# A minibinder against phosphoribosyl-AMP cyclohydrolase

A tryptophan lies among the hydrophobic side chains of this site on bacterial phosphoribosyl-AMP cyclohydrolase, and an 84-residue minibinder sets a tryptophan of its own against it. All structures and effects on binding here are computed, not measured.

Target sequence: MTITEKELAEARINWGKGLIDISSSYDQDGINKVNSLASGILDKLYGFEFGPILFKPTLSGGIQTFRTDKEGTLSYFIGQNSKYSSDTGFALKSWRESNSETSSVFVENDIAMWMGWVSLTNKDGDVVKVDKSWGYKRNKDGILKIVLHHSSLPYRTT

Starting binder: RPVVNPSLSREELDNAAGLMVSVVQSPGYDGDPAALVEQMQAWLRASGFDISEERAAEYVRFLKENRGLSQDELLAALRRKIQQ

Modelled complex:
């Protein structure tokens, strides 16, 4: 079953909603309830069922730049893991809005790659924008799962 | 929103330091210090902190000069720098 542009757009919306739900839960209920919520959301969004994923988020660096498992992915989003001492919890920054703008898409059957920009807005109206690439694979239940997540700061000369 | 300064709580200090290290360590972003300063200001602000351009430039320079330290050593050194 060939992946459609509509399915890719829904997957990006679901990613943004997941991030916002974690942020809102943290702001309302603190860290104690966020772990299980975030864990469940990541299982829905990411293709850990396929084995290792390819995860390089915006704010990872050093020898921990690239991560391949749920533990490292979860740590990036919610922190609280001493193995990843610089993780402060990307999802704990009071995100309220997520928007994406497509640059290009590659689709081959049950695999798709999307690249573009993602803008995130916090509760105070502050905005950041990142260069993003997402790779997706359709699972046996027909659900798109992220198998590649690469994000970087925009390059600027001036 | 709190300014990055010596009076940050421990939690605020850890969050700000972790964020600054992460911004500077972004792969492939080694060529333009002014762009790195702008990104540091944007990401700190998005995370609930303020910082002047001058202070952000100071921390970018400090982190680049100390890039040979381990991750934990760099975080500790930056926390001490902020508390000065």
């Amino acid at each position: 079953m060939t992946i459609t542009e509509k399915e890719l757009a829904e997957a990006r919306i679901n990613w943004g909603k997941g991030l916002i739900d974690i942020s809102s839960s943290y702001d309302q209920d603190g860290i104690n309830k966020v772990n299980s919520l975030a864990s469940g959301i990541l299982d829905k969004l990411y293709g850990f069922e396929f084995g290792p994923i390819l995860f390089k988020p915006t704010l990872s660096g050093g020898i921990q730049t690239f991560r391949t498992d749920k533990e490292g992915t979860l740590s990036y989003f919610i922190g609280q893991n001493s193995k990843y001492s610089s993780d402060t919890g990307f999802a704990l920054k009071s995100w309220r809005e997520s928007n994406s703008e497509t640059s290009s898409v590659f689709v081959e059957n049950d695999i798709a790659m999307w690249m573009g920009w993602v803008s995130l807005t916090n509760k105070d109206g502050d905005v950041v924008k990142v260069d993003k690439s997402w790779g997706y694979k359709r699972n046996k239940d027909g659900i798109l799962k992220i198998v590649l997540h690469h994000s970087s700061l925009p390059y600027r000369t001036t | 929103r709190p300014v990055v300064n010596p009076s940050l709580s421990r939690e605020e200090l850890d969050n700000a330091a972790g964020l600054m290290v992460s911004v500077v360590q972004s792969p492939g972003y080694d060529g333009d210090p002014a762009a790195l300063v702008e990104q540091m200001q944007a990401w700190l602000r998005a995370s609930g902190f303020d910082i002047s351009e001058e202070r952000a430039a100071e921390y970018v320079r400090f982190l680049k000069e100390n890039r040979g330290l381990s991750q934990d050593e760099l975080l500790a050194a930056l926390r001490r720098k902020i508390q000065q």

The binder's W43, on helix 2, rests against target W95, T58, L59, F90, V128, V130 and L153. Helices 1 and 4 meet nearby target loops. Each design makes one substitution in the baseline, the best binder so far.

## Helix 2 and the N-terminus

The A46→S variant is predicted to associate far less readily than the baseline. On helix 2, A46 sits against target W95 while its backbone hydrogen-bonds to target N122. With serine, no reliable bound arrangement emerges. The hydroxyl adds bulk and polarity, which may be hard to accommodate beside an indole ring.

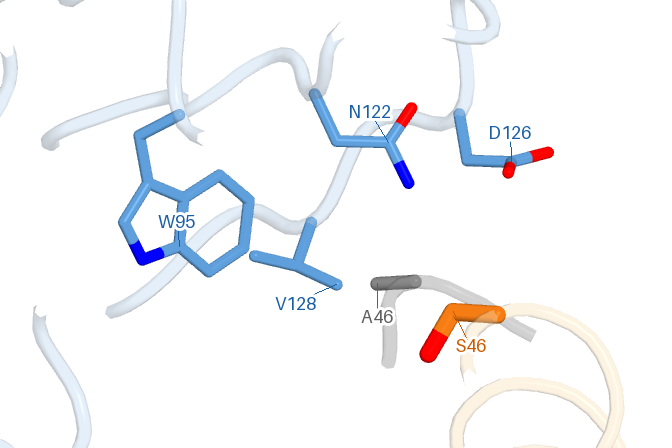
A46→S overlaid on the earlier pose near target W95, N122, D126 and V128, with the old side chain gray, the new one orange and target residues blue. Throughout, dashed lines are the polar contacts of just the one model drawn; the text follows the consensus of the predictions, so the two can differ.

R45→A leaves a much weaker binder in the prediction. R45, also on helix 2, only grazes target N122 and D126, yet the alanine variant cannot be placed with confidence. Longer-range attraction to the aspartate may matter, but such light contacts do not explain the loss.

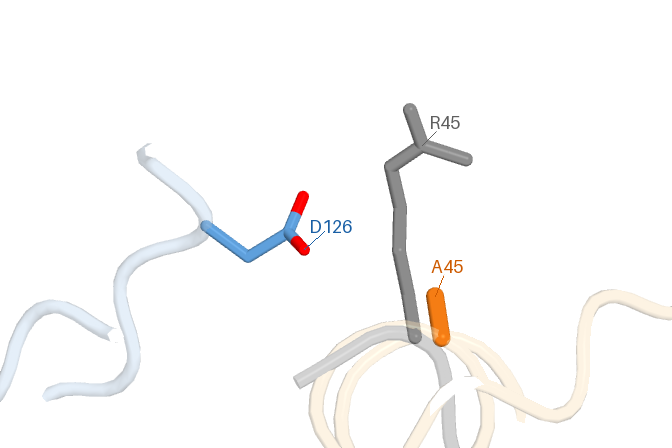
R45→A overlaid on the earlier pose, beside target D126.

Applied to the baseline, R1→M strongly disfavors modelled binding. The binder's N-terminal arginine forms a salt bridge with target D126. Uncharged methionine cannot replace that pairing, which plausibly explains why the binder's position becomes uncertain.

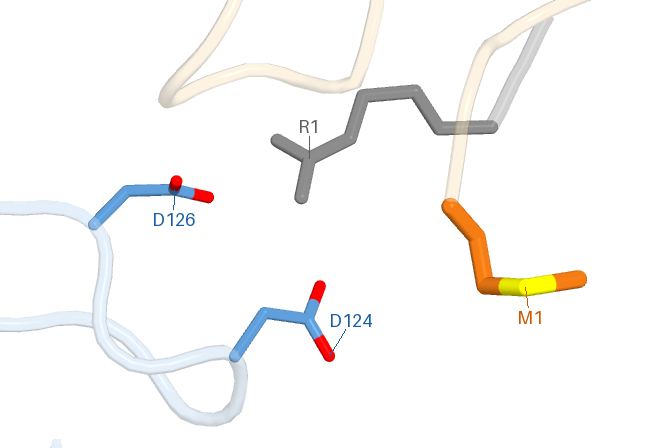
R1→M superimposed on the earlier pose, with target D124 and D126.

## Helices 1 and 2 along the target's loops

The binder carrying Q25→F falls far short of the baseline in predicted binding. Q25, on helix 1, lies against target G61, and the variant has no dependable binding mode. A glycine in a loop mostly presents backbone, which may suit a flexible amide better than a rigid aromatic ring.

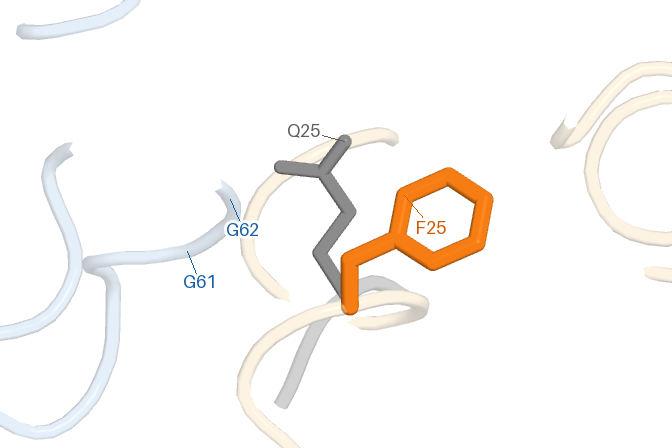
Q25→F overlaid on the earlier pose, near target G61 and G62.

The Q39→H substitution greatly boosts predicted affinity. On helix 2, histidine keeps glutamine's packing against target L153 and P154, reaches target T157, and hydrogen-bonds to the P154 backbone. Elsewhere, binder Y29 loses contact with target Y155. The imidazole offers both a flat face and a hydrogen-bond donor, which seems to outweigh that loss. This design becomes the baseline.

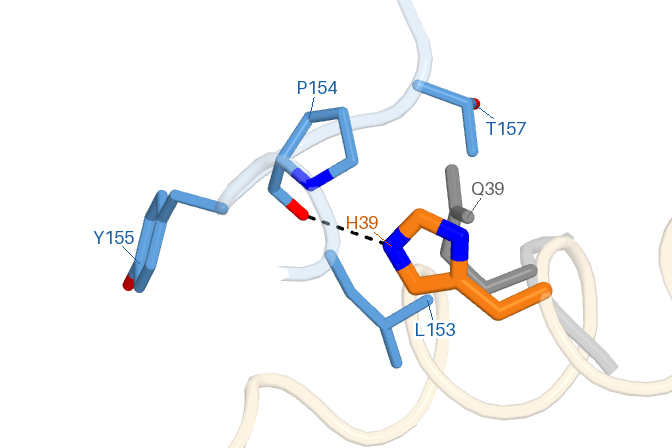
Q39→H with target L153, P154, Y155 and T157.

With A46→V, the binder is computed to perform far below the new baseline. Alanine's contacts with target W95 and N122 give way to an uncertain placement. Valine is nonpolar, so polarity alone cannot account for both this result and serine's. Added size is the likelier common cause.

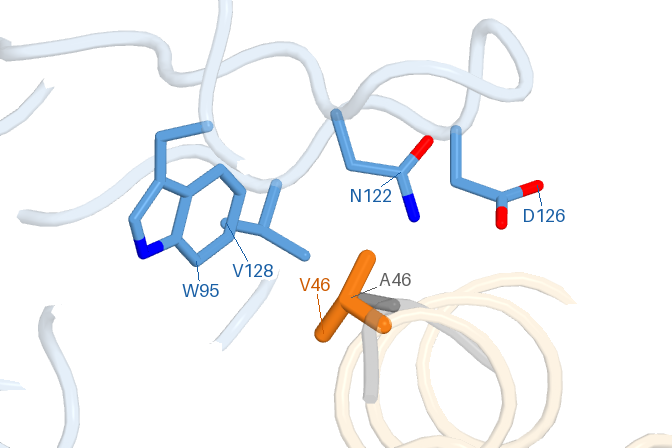
A46→V among target W95, N122, D126 and V128.

The S22→A variant is expected to associate less readily than the baseline. On helix 1, serine touches target L59 and hydrogen-bonds to its backbone, whereas alanine keeps only the packing. Binder D32 gains contact with target Y155, and binder L75 parts from target S85. The missing hydrogen bond may contribute, though its effect cannot be separated from these shifts.

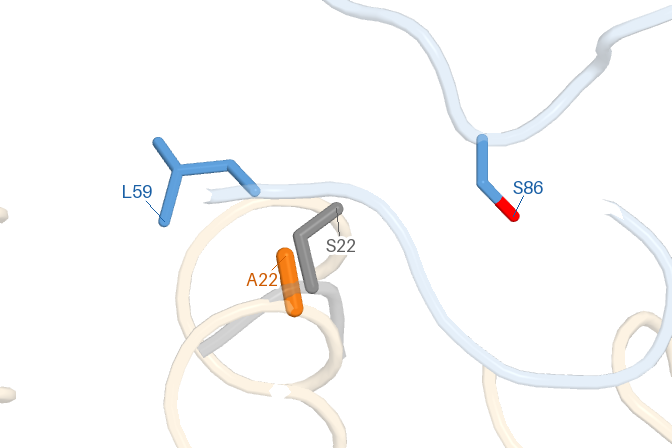
S22→A beside target L59 and S86.

A46→L makes for a far weaker predicted binder. Where alanine fits against target W95 and bonds to N122, leucine yields no trustworthy complex. Leucine is comfortable in helices, so crowding explains the substitutions at this position better than a loss of helix stability does.

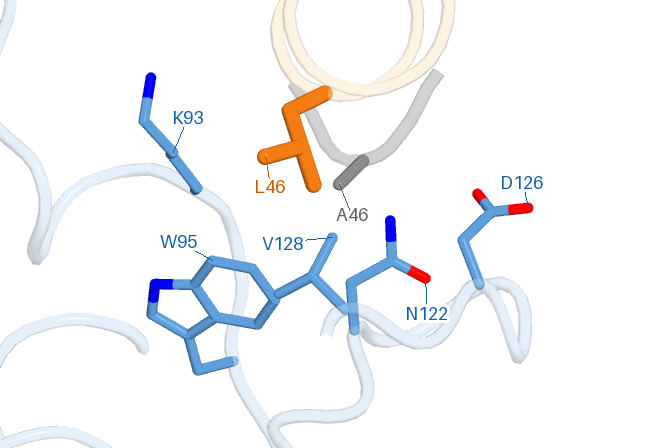
A46→L superimposed on the earlier pose, with target K93, W95, N122, D126 and V128.

Introduced into the baseline, S47→N heavily disfavors computed binding. S47, on helix 2, lies against target K93 and hydrogen-bonds to it. Asparagine can also accept a hydrogen bond, but the variant's placement is unresolved, suggesting that the spacing suits a short hydroxyl better than a longer amide.

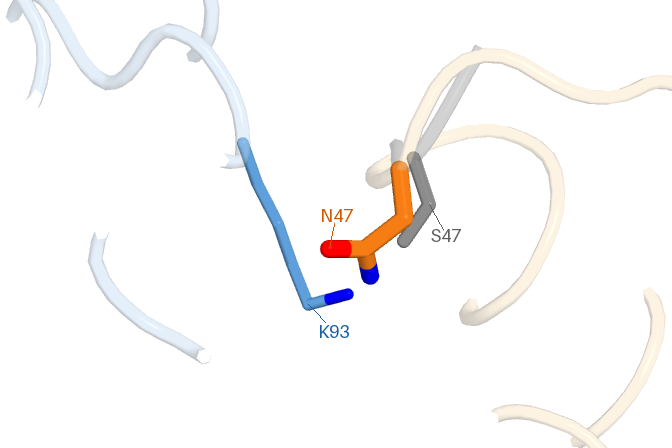
S47→N overlaid on the earlier pose, beside target K93.

The design carrying G18→P underperforms the baseline by a wide margin in modelled binding. Glycine and proline alike only skim target S86 and T88, but binder R1 loses its salt bridge to target D126, and binder L75 leaves target S85. Proline lacks a backbone NH and may distort helix 1, disturbing distant contacts.

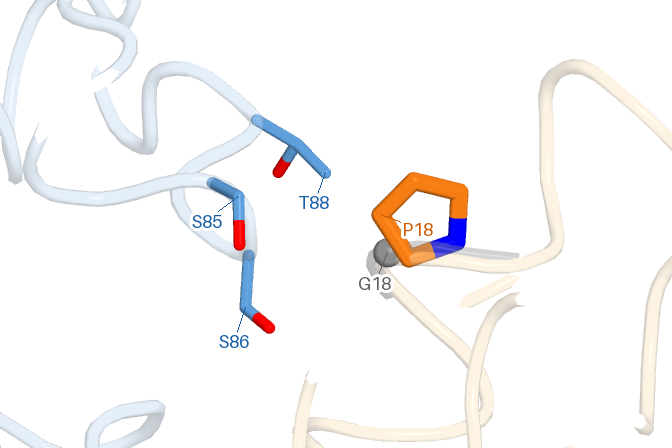
G18→P near target S85, S86 and T88.

The H39→L substitution severely compromises predicted affinity. Histidine contacts target L153, P154 and T157, while the leucine variant finds no convincing fit. Leucine's side chain cannot hydrogen-bond to the P154 backbone. The starting glutamine also lacks that bond yet supports a defined complex, so polarity or shape probably matters too. H39 stays.

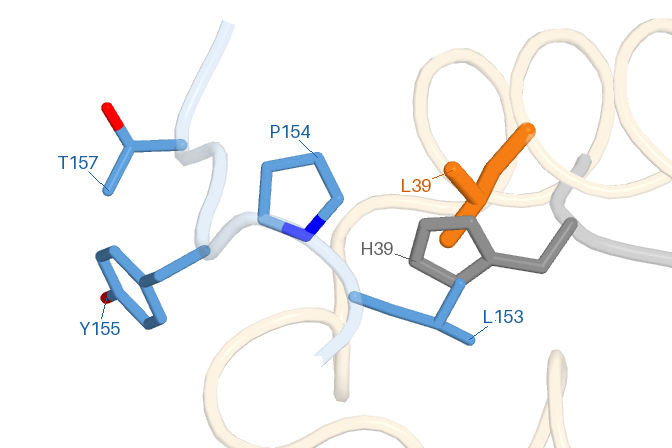
H39→L with target L153, P154, Y155 and T157.

## The contact face of helix 1

With G18→Q, predicted binding drops far below the baseline. Glycine makes only glancing contact with target S86 and T88, and glutamine leaves the bound arrangement in doubt. Since glutamine suits helices yet fares badly like proline, there may be little room here for a side chain.

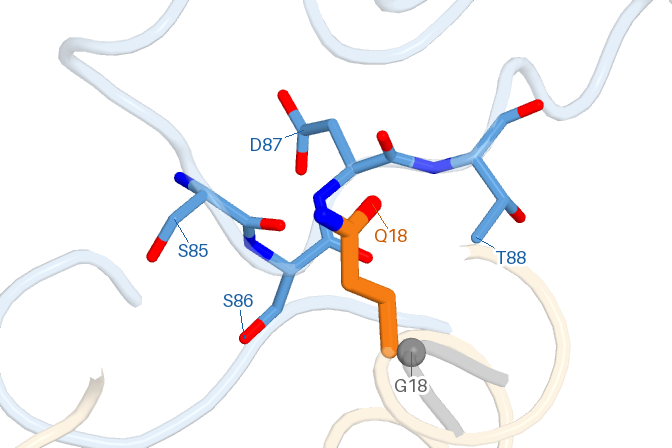
G18→Q superimposed on the earlier pose, near target S85, S86, D87 and T88.

The L19→V variant is predicted to associate more readily than the baseline. Leucine merely brushes target L59, T88 and K93, whereas valine settles against T88. Binder Q71 also recovers the packing against target S86 seen in the starting design. Valine branches close to the backbone, which may put a methyl group where the threonine can meet it. V19 joins H39 in the baseline.

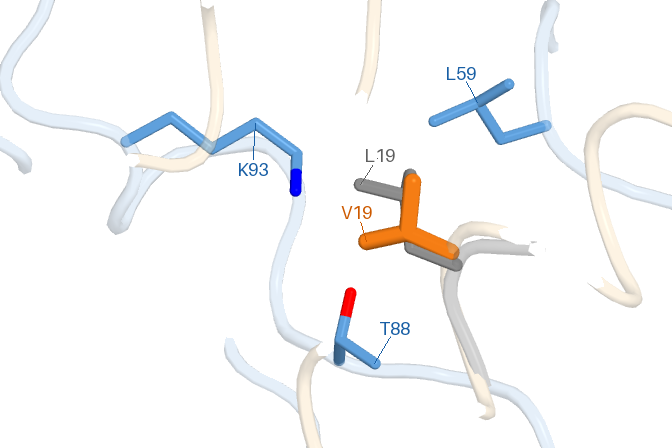
L19→V with target L59, T88 and K93.

S26→Y leaves the binder much weaker in the model. In this baseline, S26 touches target L153 and hydrogen-bonds to the backbone of target T58. Tyrosine keeps the L153 contact and adds target S152, but loses the hydrogen bond. The extra packing apparently does not make up for replacing a compact polar contact with a bulky ring.

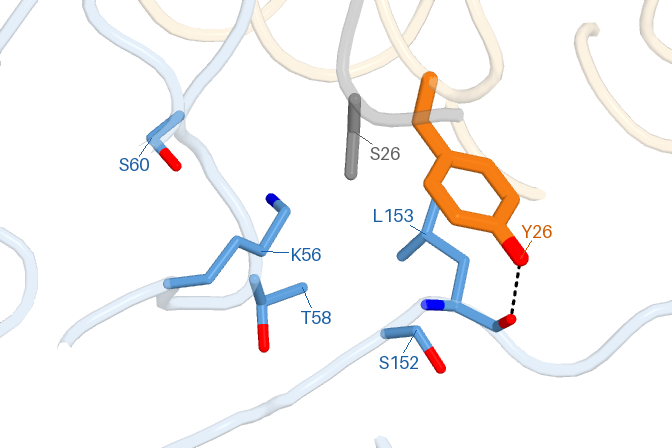
S26→Y among target K56, T58, S60, S152 and L153.

Applied to the baseline, S22→G is roughly neutral for predicted binding. Glycine gives up the hydrogen bond to target L59 and most of the packing there, while binder D32 gains contact with target Y155. The bond therefore looks dispensable, and its loss alone is unlikely to explain the alanine result, although that design predates V19. The baseline keeps S22.

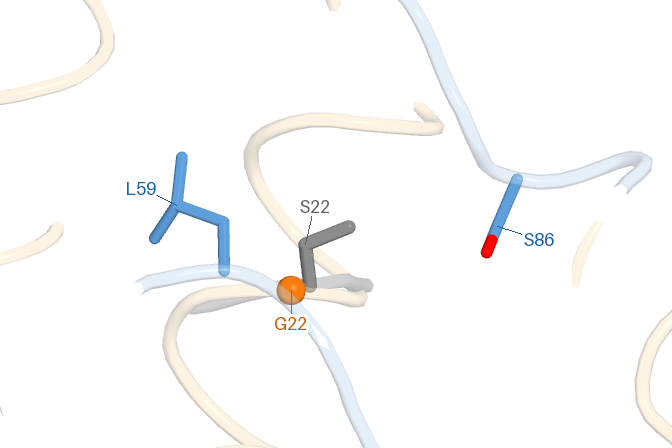
S22→G beside target L59 and S86.

## The whole interface

The best design carries Q39→H and L19→V. It is predicted to bind far better than the starting binder, with a confidently modelled interface.

Final binder: RPVVNPSLSREELDNAAGVMVSVVQSPGYDGDPAALVEHMQAWLRASGFDISEERAAEYVRFLKENRGLSQDELLAALRRKIQQ

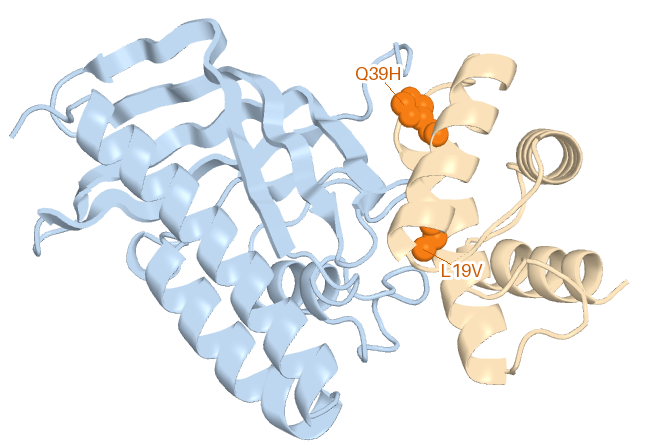
The final complex, with the target pale blue, the binder pale orange, and the side chains from L19→V and Q39→H as orange spheres.

The predictions favor a binder that seats W43 in the target's hydrophobic patch and lays Q71, D72 and L75 of helix 4 along target S85 and S86, although no substitution tests these positions. At binder position 39 they favor histidine, which packs against target L153 and P154 while bonding to the backbone. At 19 they favor a compact, branched valine against target T88.

Elsewhere the modelled preference is for small binder residues: glycine at 18, alanine at 46 against target W95, and serines at 26 and 47 bonding to target T58 and K93. Position 22 accepts serine or glycine, with alanine less favorable. Arginines at 1 and 45, near target D126, and glutamine at 25 are worth keeping. The predictions argue against removing those charges, enlarging the small residues, or placing proline at 18, aromatic rings at 25 or 26, or leucine at 39.